# Mutating an antibody Fv against ribosomal RNA large subunit methyltransferase H

The target was bacterial ribosomal RNA large subunit methyltransferase H: MAKMIFLTVGSLKNKACLALQEEYLGRIRHYTSCELIEARDATQKIPESENLLKKIGSGDFVVLLDEKGKTVSSTGLAQQIQKWNGQGLKRVVWIVGGAFGVAEEIKKKANLVLSLSSLTLPHELARVVFFEQIYRAFTILKGEKYHHE

The starting Fv, with heavy (HC) and light (LC) chains each numbered sequentially, was: VH: EVQLQESGPSLVKPSQTLSLTCSVTGDSIKNKAWSWIRKFPGNKLEYMGYIHDPENPFYHPSLKSRISITRDTSKNQYYLQLNSVTTEDTATYYCASFEGDVWGAGTTVTVSS VL: DIVLTQSPATLSVTPGDSVSLSCRASQSIRVSLHWYQQKSHESPRLLIKYAFILNSGIPSRFSGSGSGTDFTLSINSVETEDFGMYFCQQTYNVPLTFGGGTKLEIK

This is the structural model for those sequences.
Amino acid sequence: MAKMIFLTVGSLKNKACLALQEEYLGRIRHYTSCELIEARDATQKIPESENLLKKIGSGDFVVLLDEKGKTVSSTGLAQQIQKWNGQGLKRVVWIVGGAFGVAEEIKKKANLVLSLSSLTLPHELARVVFFEQIYRAFTILKGEKYHHE
Amino acid sequence: EVQLQESGPSLVKPSQTLSLTCSVTGDSIKNKAWSWIRKFPGNKLEYMGYIHDPENPFYHPSLKSRISITRDTSKNQYYLQLNSVTTEDTATYYCASFEGDVWGAGTTVTVSS
Amino acid sequence: DIVLTQSPATLSVTPGDSVSLSCRASQSIRVSLHWYQQKSHESPRLLIKYAFILNSGIPSRFSGSGSGTDFTLSINSVETEDFGMYFCQQTYNVPLTFGGGTKLEIK
Repeated sequence: MAKMIFLTVGSLKNKACLALQEEYLGRIRHYTSCELIEARDATQKIPESENLLKKIGSGDFVVLLDEKGKTVSSTGLAQQIQKWNGQGLKRVVWIVGGAFGVAEEIKKKANLVLSLSSLTLPHELARVVFFEQIYRAFTILKGEKYHHE
Repeated sequence: EVQLQESGPSLVKPSQTLSLTCSVTGDSIKNKAWSWIRKFPGNKLEYMGYIHDPENPFYHPSLKSRISITRDTSKNQYYLQLNSVTTEDTATYYCASFEGDVWGAGTTVTVSS
Repeated sequence: DIVLTQSPATLSVTPGDSVSLSCRASQSIRVSLHWYQQKSHESPRLLIKYAFILNSGIPSRFSGSGSGTDFTLSINSVETEDFGMYFCQQTYNVPLTFGGGTKLEIK
């Protein structure tokens, strides 16, 4: 199973969001190897995106989370992860941009651009929703009762 | 109400295998992670490992060569095996939910000739 | 391995005193730090999760604070049932580790 790298911008400041992030990361670790990498934030989009680019290796499968990306359901996300497991990928890098979004160079590196919701969310809450949905995807793959249709 | 209870021998000879059972009531073990933790004389706690499903256990690296954590969902039980024990394995052994909100009462195991 | 260092080793207080127990991590663990109480002949009891969230059923005189490497468990107006051992635990990275504990005892 591929290692999941969660590449984000800066640390969460809201303590409730921070605790939820850590809880869902702990739960995800039950299913797969994963790591959170918090790239340095910046005051402008291009320098911030350069900090993200430094963390992406050649050969990484890159998924960009962008509110303008293709919307997926929770079951669709689970199916995507199952597909990657079948393809023998070594590293899947999920990029969650900051408040500025990401530069065009990041979009060009992305193998897949997804949106987890058609709603606009605060950036810190969006990061928490992302981790919850990754955890939920694994519960779906294992047939656990957490997810209800 | 979820309850956990450890069972197994209180005395094990050096070089033998320590085998413990955790019986879980009030919830199914299938959808959660379950831990083994031990407390040595002198109040030192060690997180030994956990199991979420049979194919994905986690083991403390220092124990990896001699520990096995398994489960039987039909009995709603999970198990600890610790091979080749020494007197340094003398401890109180606890089963617990991974989140740490539910613990068994603990079972004291002495490793002695 | 992430080492958690608890201080003091022993804290002697009178019921009604307010106290603080320290836990320091050898590297940042963000807020993945949890506090347990263990009384004689009992199993550990989860008090605080993720540095500051009070576990269900735990009295509000317990609170937690800190992030990164420095964490504090506070007990406002210690009661007689609060005496015992207190342990911190991290879940930031494997192997999961506990601190060495602080004994809270009656003066």

All structures here were modeled, so every effect on binding is a prediction rather than a measurement.

1. HC Y50F removed the hydroxyl from a tyrosine that lay against target His30. The design ranked worse than the starting Fv, which remained the current lead. Phenylalanine still met that histidine, and HC His52 gained a hydrogen bond to it, so the contacts did not explain the loss.

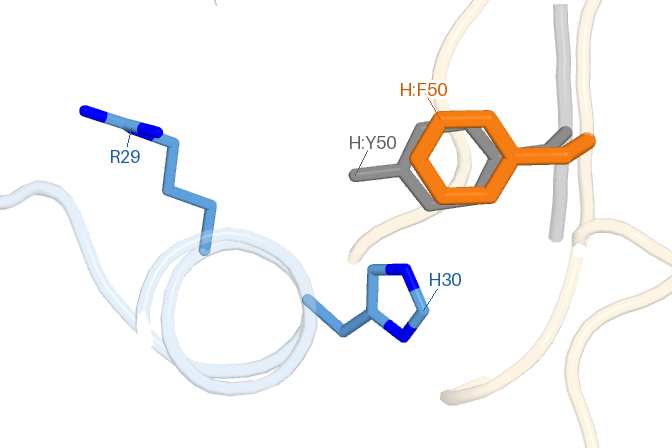
HC Y50F near target Arg29 and His30, with the old side chain gray, the new one orange and target residues blue. Here and below, any dashes link polar atoms that lie close in one sampled model; the text follows the consensus of the predictions, so the two can differ.

2. LC R30Q replaced an arginine that leaned on target Glu22 and Leu36 and formed a salt bridge with the glutamate. Predicted affinity fell sharply. The Fv could not be placed reliably, but losing the charge opposite Glu22 was a plausible cause.

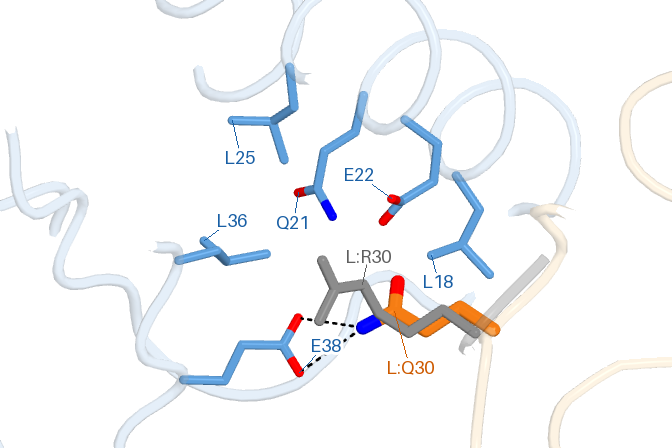
LC R30Q with target Glu22, Leu36 and Glu38.

3. HC F98W enlarged a CDR-H3 ring that rested on target His30. The mutation was predicted to improve binding, and this design became the current lead. Tryptophan covered target Gly26 as well, probably because glycine leaves room on a helix face for a broad ring. Elsewhere, HC Asn31 gained a hydrogen bond to the backbone of target Lys145, while HC His52 added one to target His30 and packed against Glu144.

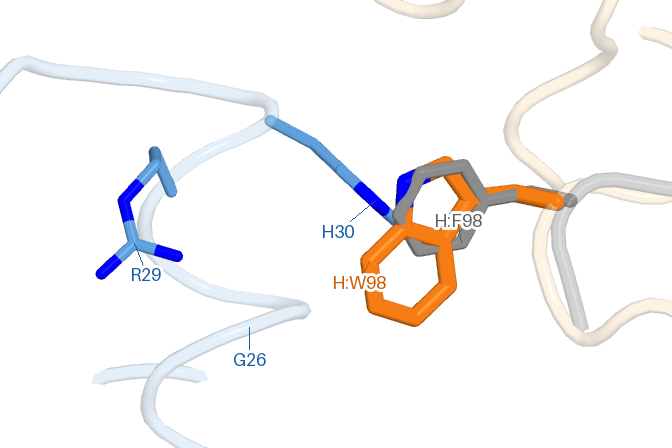
HC F98W with target Gly26, Arg29 and His30.

4. HC Y50Q/D53E came with LC Y92F/N93Y. HC Tyr50 had contacted target His30, and HC Asp53 had paired with target Lys142. LC Tyr92 had made a backbone hydrogen bond with target Arg29, which LC Asn93 only grazed. The design ranked far worse than the current lead. It gave no dependable pose, and no single mutation could be blamed.

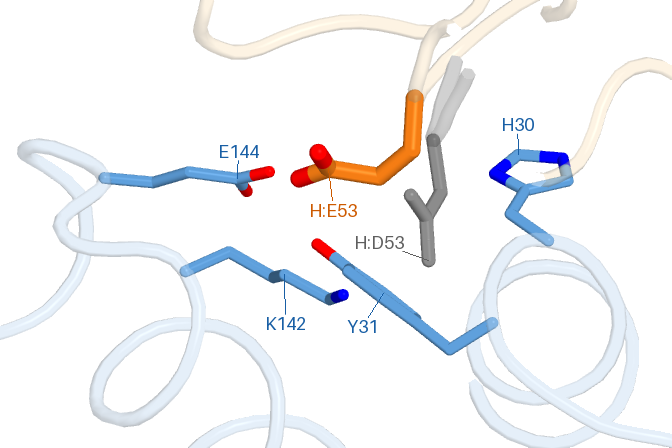
HC D53E laid onto the earlier pose, near target Tyr31 and Lys142.

5. HC H52L replaced a CDR-H2 histidine that both packed against and hydrogen-bonded to target His30, Tyr31 and Glu144. Predicted affinity fell steeply. Leucine merely brushed Tyr31, and the Fv shifted. HC Phe58 reached target His30 and LC Arg30 reached target Glu38, but HC Ala33, Asp53 and Asn56 lost contacts. The polar ring had probably held the loop in register, a job leucine's side chain, lacking hydrogen-bonding atoms, could not do.

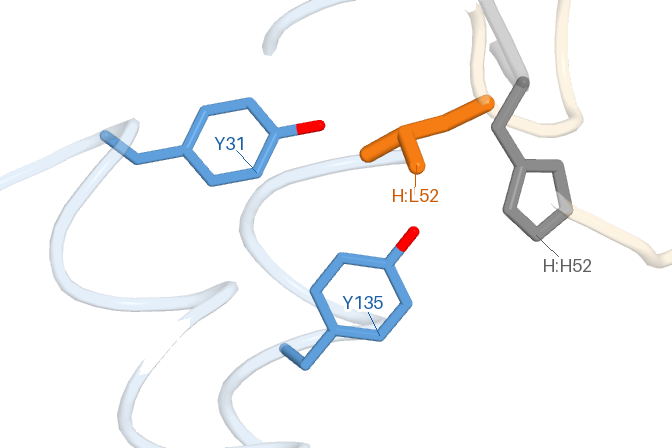
HC H52L near target Tyr31 and Tyr135, with the old binder laid onto the new pose.

6. HC N31D/K32R/E55D was combined with LC I53V. HC Asn31 had touched target Lys145 and bonded to its backbone, whereas HC Lys32 had no stable partner. HC Glu55 and LC Ile53 had skimmed target Lys142 and Ala19, respectively. Predicted affinity rose, and all four mutations entered the current lead. HC Asp31 kept the backbone bond and added a salt bridge to target Lys145, which may have outweighed repulsion from neighboring Glu144, although it was not tested alone. HC Lys30 also bonded to the backbone of target Gly143, and LC Phe52 reached target Ala19.

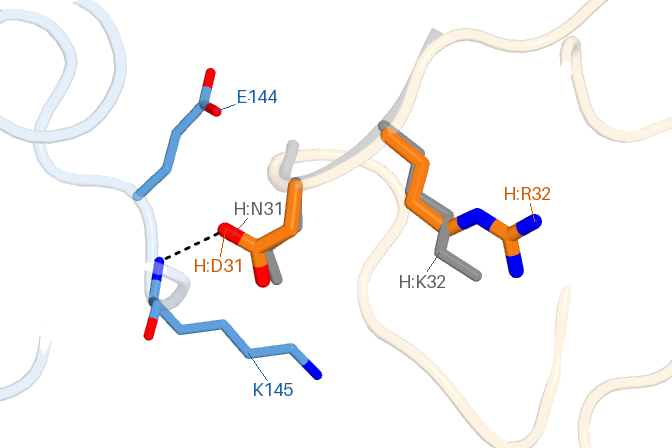
HC N31D/K32R with target Glu144 and Lys145.

7. HC D27Y/Y50R and LC R30Y/V31L altered both chains. HC Asp27 and LC Arg30 had formed salt bridges with target Lys145 and Glu22, while HC Tyr50 and LC Val31 had rested on target His30 and Leu18. The set was predicted to impair binding severely. No trustworthy pose emerged, perhaps because two charge pairs were removed at once.

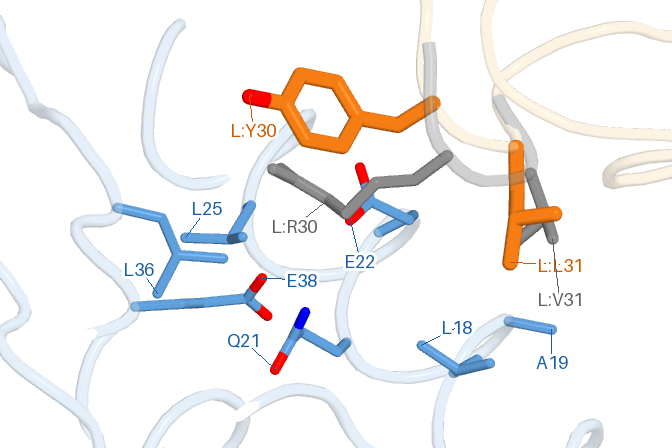
LC R30Y/V31L with target Leu18, Glu22 and Leu36.

8. LC R30G removed the CDR-L1 side chain that lay along target Glu22 and paired with its charge. This design ranked far worse. Glycine made no lasting contact, and LC Phe52 lost touch with target Ala19. As with glutamine, the missing salt bridge probably mattered, here compounded by lost packing.

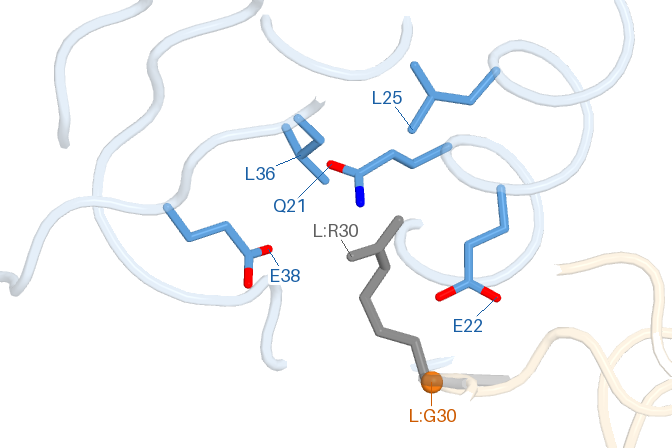
LC R30G with target Glu22, Leu25 and Leu36.

9. HC S28I/K30S/A33R/N56R spanned CDR-H1 and CDR-H2. HC Ser28 had no regular partner, HC Ala33 had sat against target His30, and HC Lys30 and Asn56 had bonded to the target backbone at Gly143 and His30. A large fall in predicted affinity followed. The pose was uncertain, so crowding by arginine in the alanine's place was only a possibility.

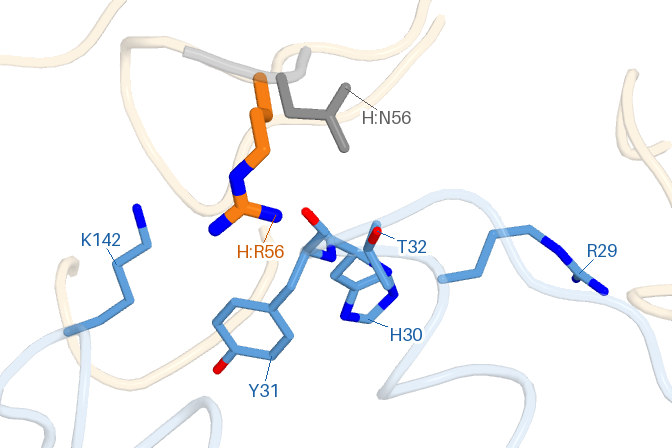
HC N56R laid onto the earlier pose, near target His30 and Tyr31.

10. HC A33L accompanied LC R30K/V31T/S32V. HC Ala33 had touched target His30 and LC Val31 target Leu18, while LC Arg30 and Ser32 had held target Glu22 by a salt bridge and a hydrogen bond. The design ranked far worse and could not be positioned with confidence. Valine's lack of a hydroxyl for Glu22 was one of several possible causes.

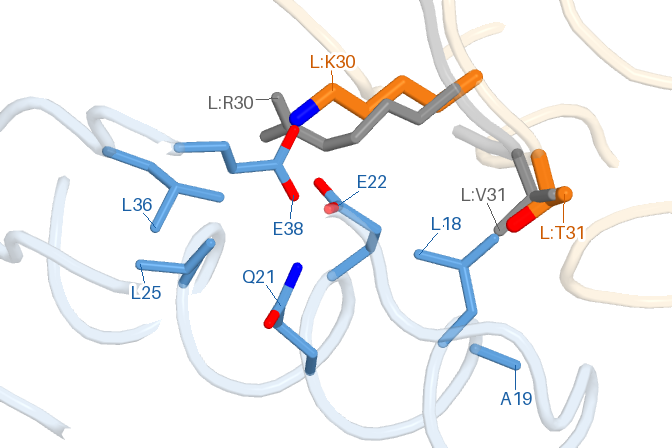
LC R30K/V31T with target Leu18, Glu22 and Glu38.

11. HC H52Y was joined by LC Y50Q/V53N/Y92E. HC His52 had engaged target His30, Tyr31 and Glu144, and LC Tyr50 had spanned target Ala19, Glu22 and Glu23. LC Val53 had grazed target Ala19, and LC Tyr92 had its backbone bond with target Arg29. Predicted affinity fell heavily. No reliable pose was found, though stripping the LC ring from the target helix may have contributed.

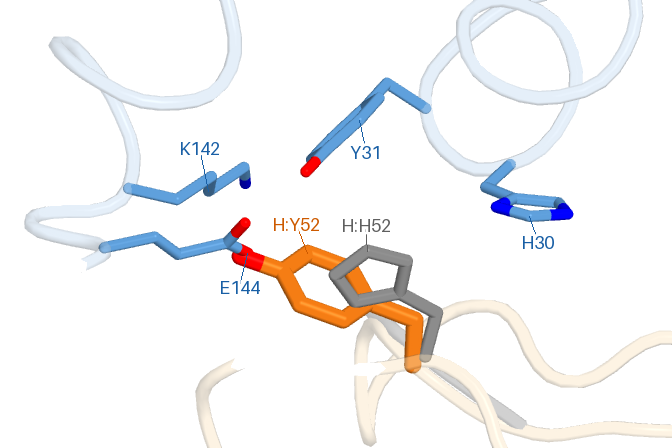
HC H52Y laid onto the earlier pose, near target His30, Tyr31 and Glu144.

12. LC R30M put a long, uncharged side chain in place of the arginine paired with target Glu22. It ranked worse, though by less than glutamine or glycine had. Methionine lay against target Leu18 and Glu22 without a salt bridge, and LC Phe52 lost target Ala19. Its packing seemed to replace only part of what arginine supplied.

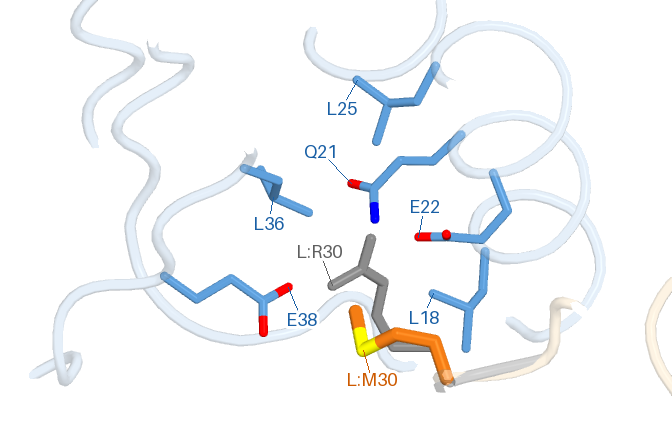
LC R30M with target Leu18, Glu22 and Leu36.

13. HC S28A/D31N was paired with LC R30K/V31I. HC Ser28 had no steady contact, HC Asp31 and LC Arg30 had formed salt bridges with target Lys145 and Glu22, and LC Val31 had met target Leu18. Together the mutations were predicted to impair binding greatly. LC Ile31 spread across target Leu18, Ala19 and Glu22, but LC Lys30 turned to target Glu38. HC Asn31 kept only the backbone bond, and HC His52 and Asn56 lost hydrogen bonds. The extra packing apparently could not offset these polar losses.

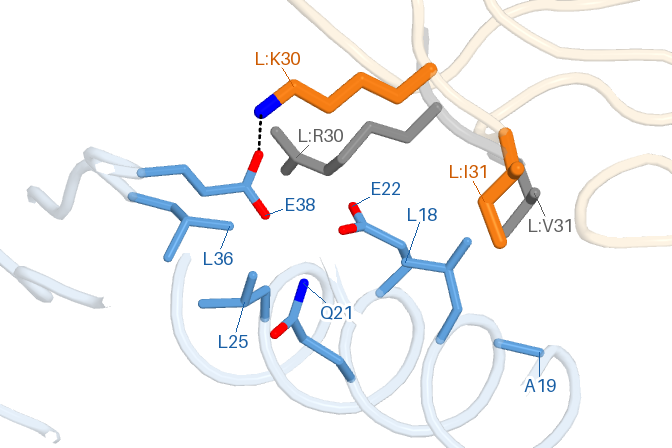
LC R30K/V31I with target Leu18, Ala19, Glu22 and Glu38.

14. HC D31N/A33P/W98F, with LC F52N, included two reversions. HC Asp31 had paired with target Lys145, HC Ala33 and Trp98 had met target His30, and the tryptophan had also covered Gly26. LC Phe52 had lain on target Lys15 and Ala19. The design ranked far worse, with no dependable pose. Reduced aromatic surface or a loop strained by proline could have been responsible.

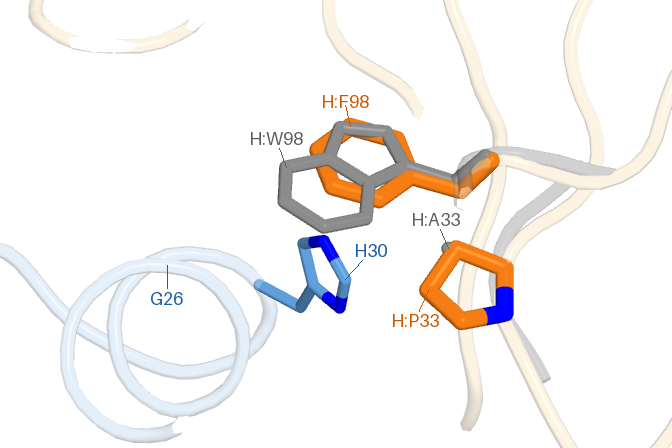
HC A33P/W98F laid onto the earlier pose, near target Gly26 and His30.

15. HC S28M/H52Y/D53F came with LC R30K. HC Ser28 had no settled partner, HC His52 had bonded to target His30, Tyr31 and Glu144, and HC Asp53 and LC Arg30 had paired with target Lys142 and Glu22. Predicted affinity fell a long way. HC Tyr52 kept most contacts but not the hydrogen bond to target His30, and HC Phe53 met target Tyr31 and Lys142 without a salt bridge. HC Lys30 and Asp31 lost their bonds to the target backbone. Because LC Lys30 paired with both target Glu22 and Glu38, the HC losses seemed the likelier cause.

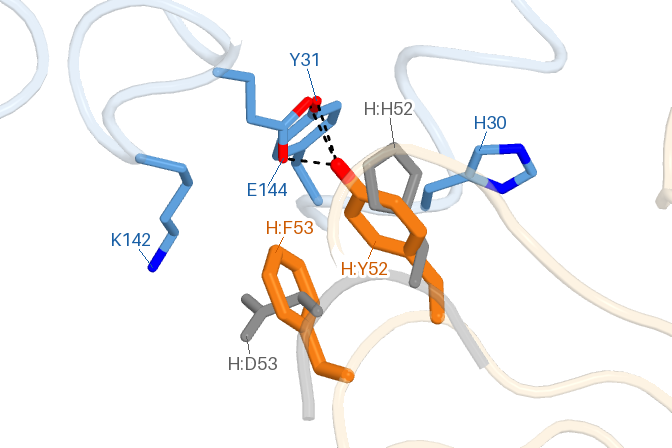
HC H52Y/D53F with target His30, Tyr31, Lys142 and Glu144.

16. HC F58N was combined with LC Y92F/N93S/P95H. LC Tyr92 had its backbone bond with target Arg29, which LC Asn93 brushed, while the other two had no persistent contact. The design ranked better and became the current lead. LC Phe92 kept the bond, and the other new residues made no steady contact. LC Val31 gained packing against target Glu22, while HC Asn56 lost its bond to the backbone of target His30. These contacts did not clearly explain the gain.

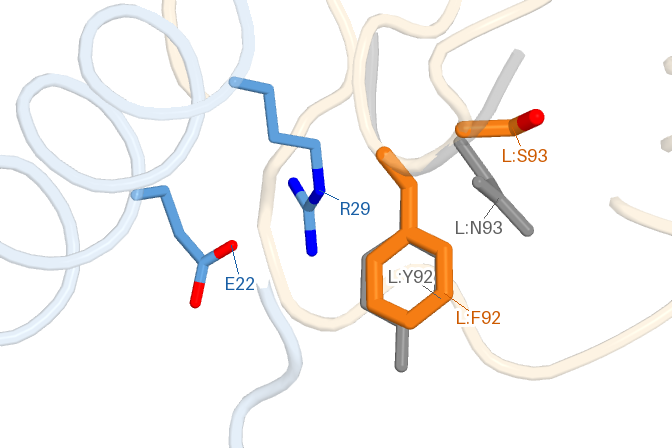
LC Y92F/N93S with target Glu22 and Arg29.

17. HC I29L changed a CDR-H1 residue with no lasting target contact. Predicted affinity was essentially unchanged, and the current lead kept isoleucine. Leucine found no partner either, which probably explained the result.

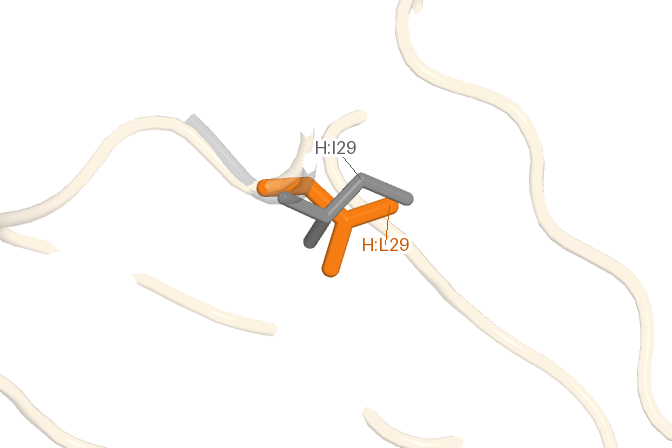
HC I29L, with no target residue close enough to be drawn.

Design 16 was the best overall and ranked far better than the start. It carried HC N31D/K32R/E55D/F58N/F98W and LC I53V/Y92F/N93S/P95H: VH: EVQLQESGPSLVKPSQTLSLTCSVTGDSIKDRAWSWIRKFPGNKLEYMGYIHDPDNPNYHPSLKSRISITRDTSKNQYYLQLNSVTTEDTATYYCASWEGDVWGAGTTVTVSS VL: DIVLTQSPATLSVTPGDSVSLSCRASQSIRVSLHWYQQKSHESPRLLIKYAFVLNSGIPSRFSGSGSGTDFTLSINSVETEDFGMYFCQQTFSVHLTFGGGTKLEIK

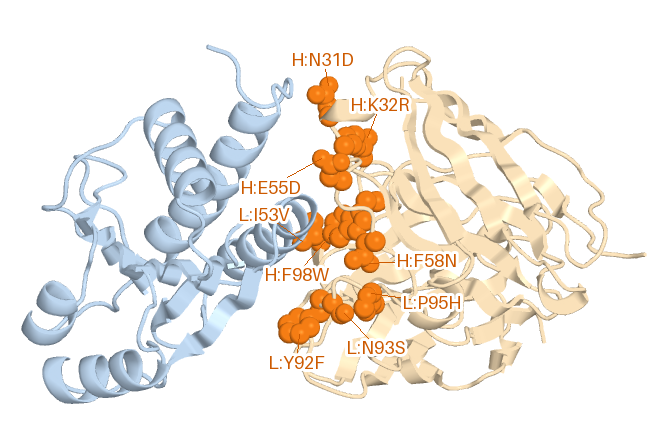
The final complex, with the target pale blue, the binder pale orange and side chains that differ from the start as orange spheres.

The predictions favored a binder that surrounded target His30 with a small HC Ala33, a tyrosine at HC 50, a hydrogen-bonding histidine at HC 52 and a broad tryptophan at HC 98. That tryptophan was the only gain traced to a single mutation. Acidic side chains appeared to suit the target's lysines, with HC Asp53 paired to Lys142 and HC Asp27 to Lys145. HC Asp31 also touched Lys145, though without its salt bridge in the final model.

Around target Glu22, the models favored arginine at LC 30, apparently for both charge and packing. The best design also retained the hydroxyl of LC Ser32, packing from LC Val31, Tyr50 and Phe52, and the backbone bond from LC 92 to target Arg29, although none was tested alone. The predictions argued against uncharged residues at LC 30, leucine at HC 52, phenylalanine at HC 50, and replacing several contacting side chains at once.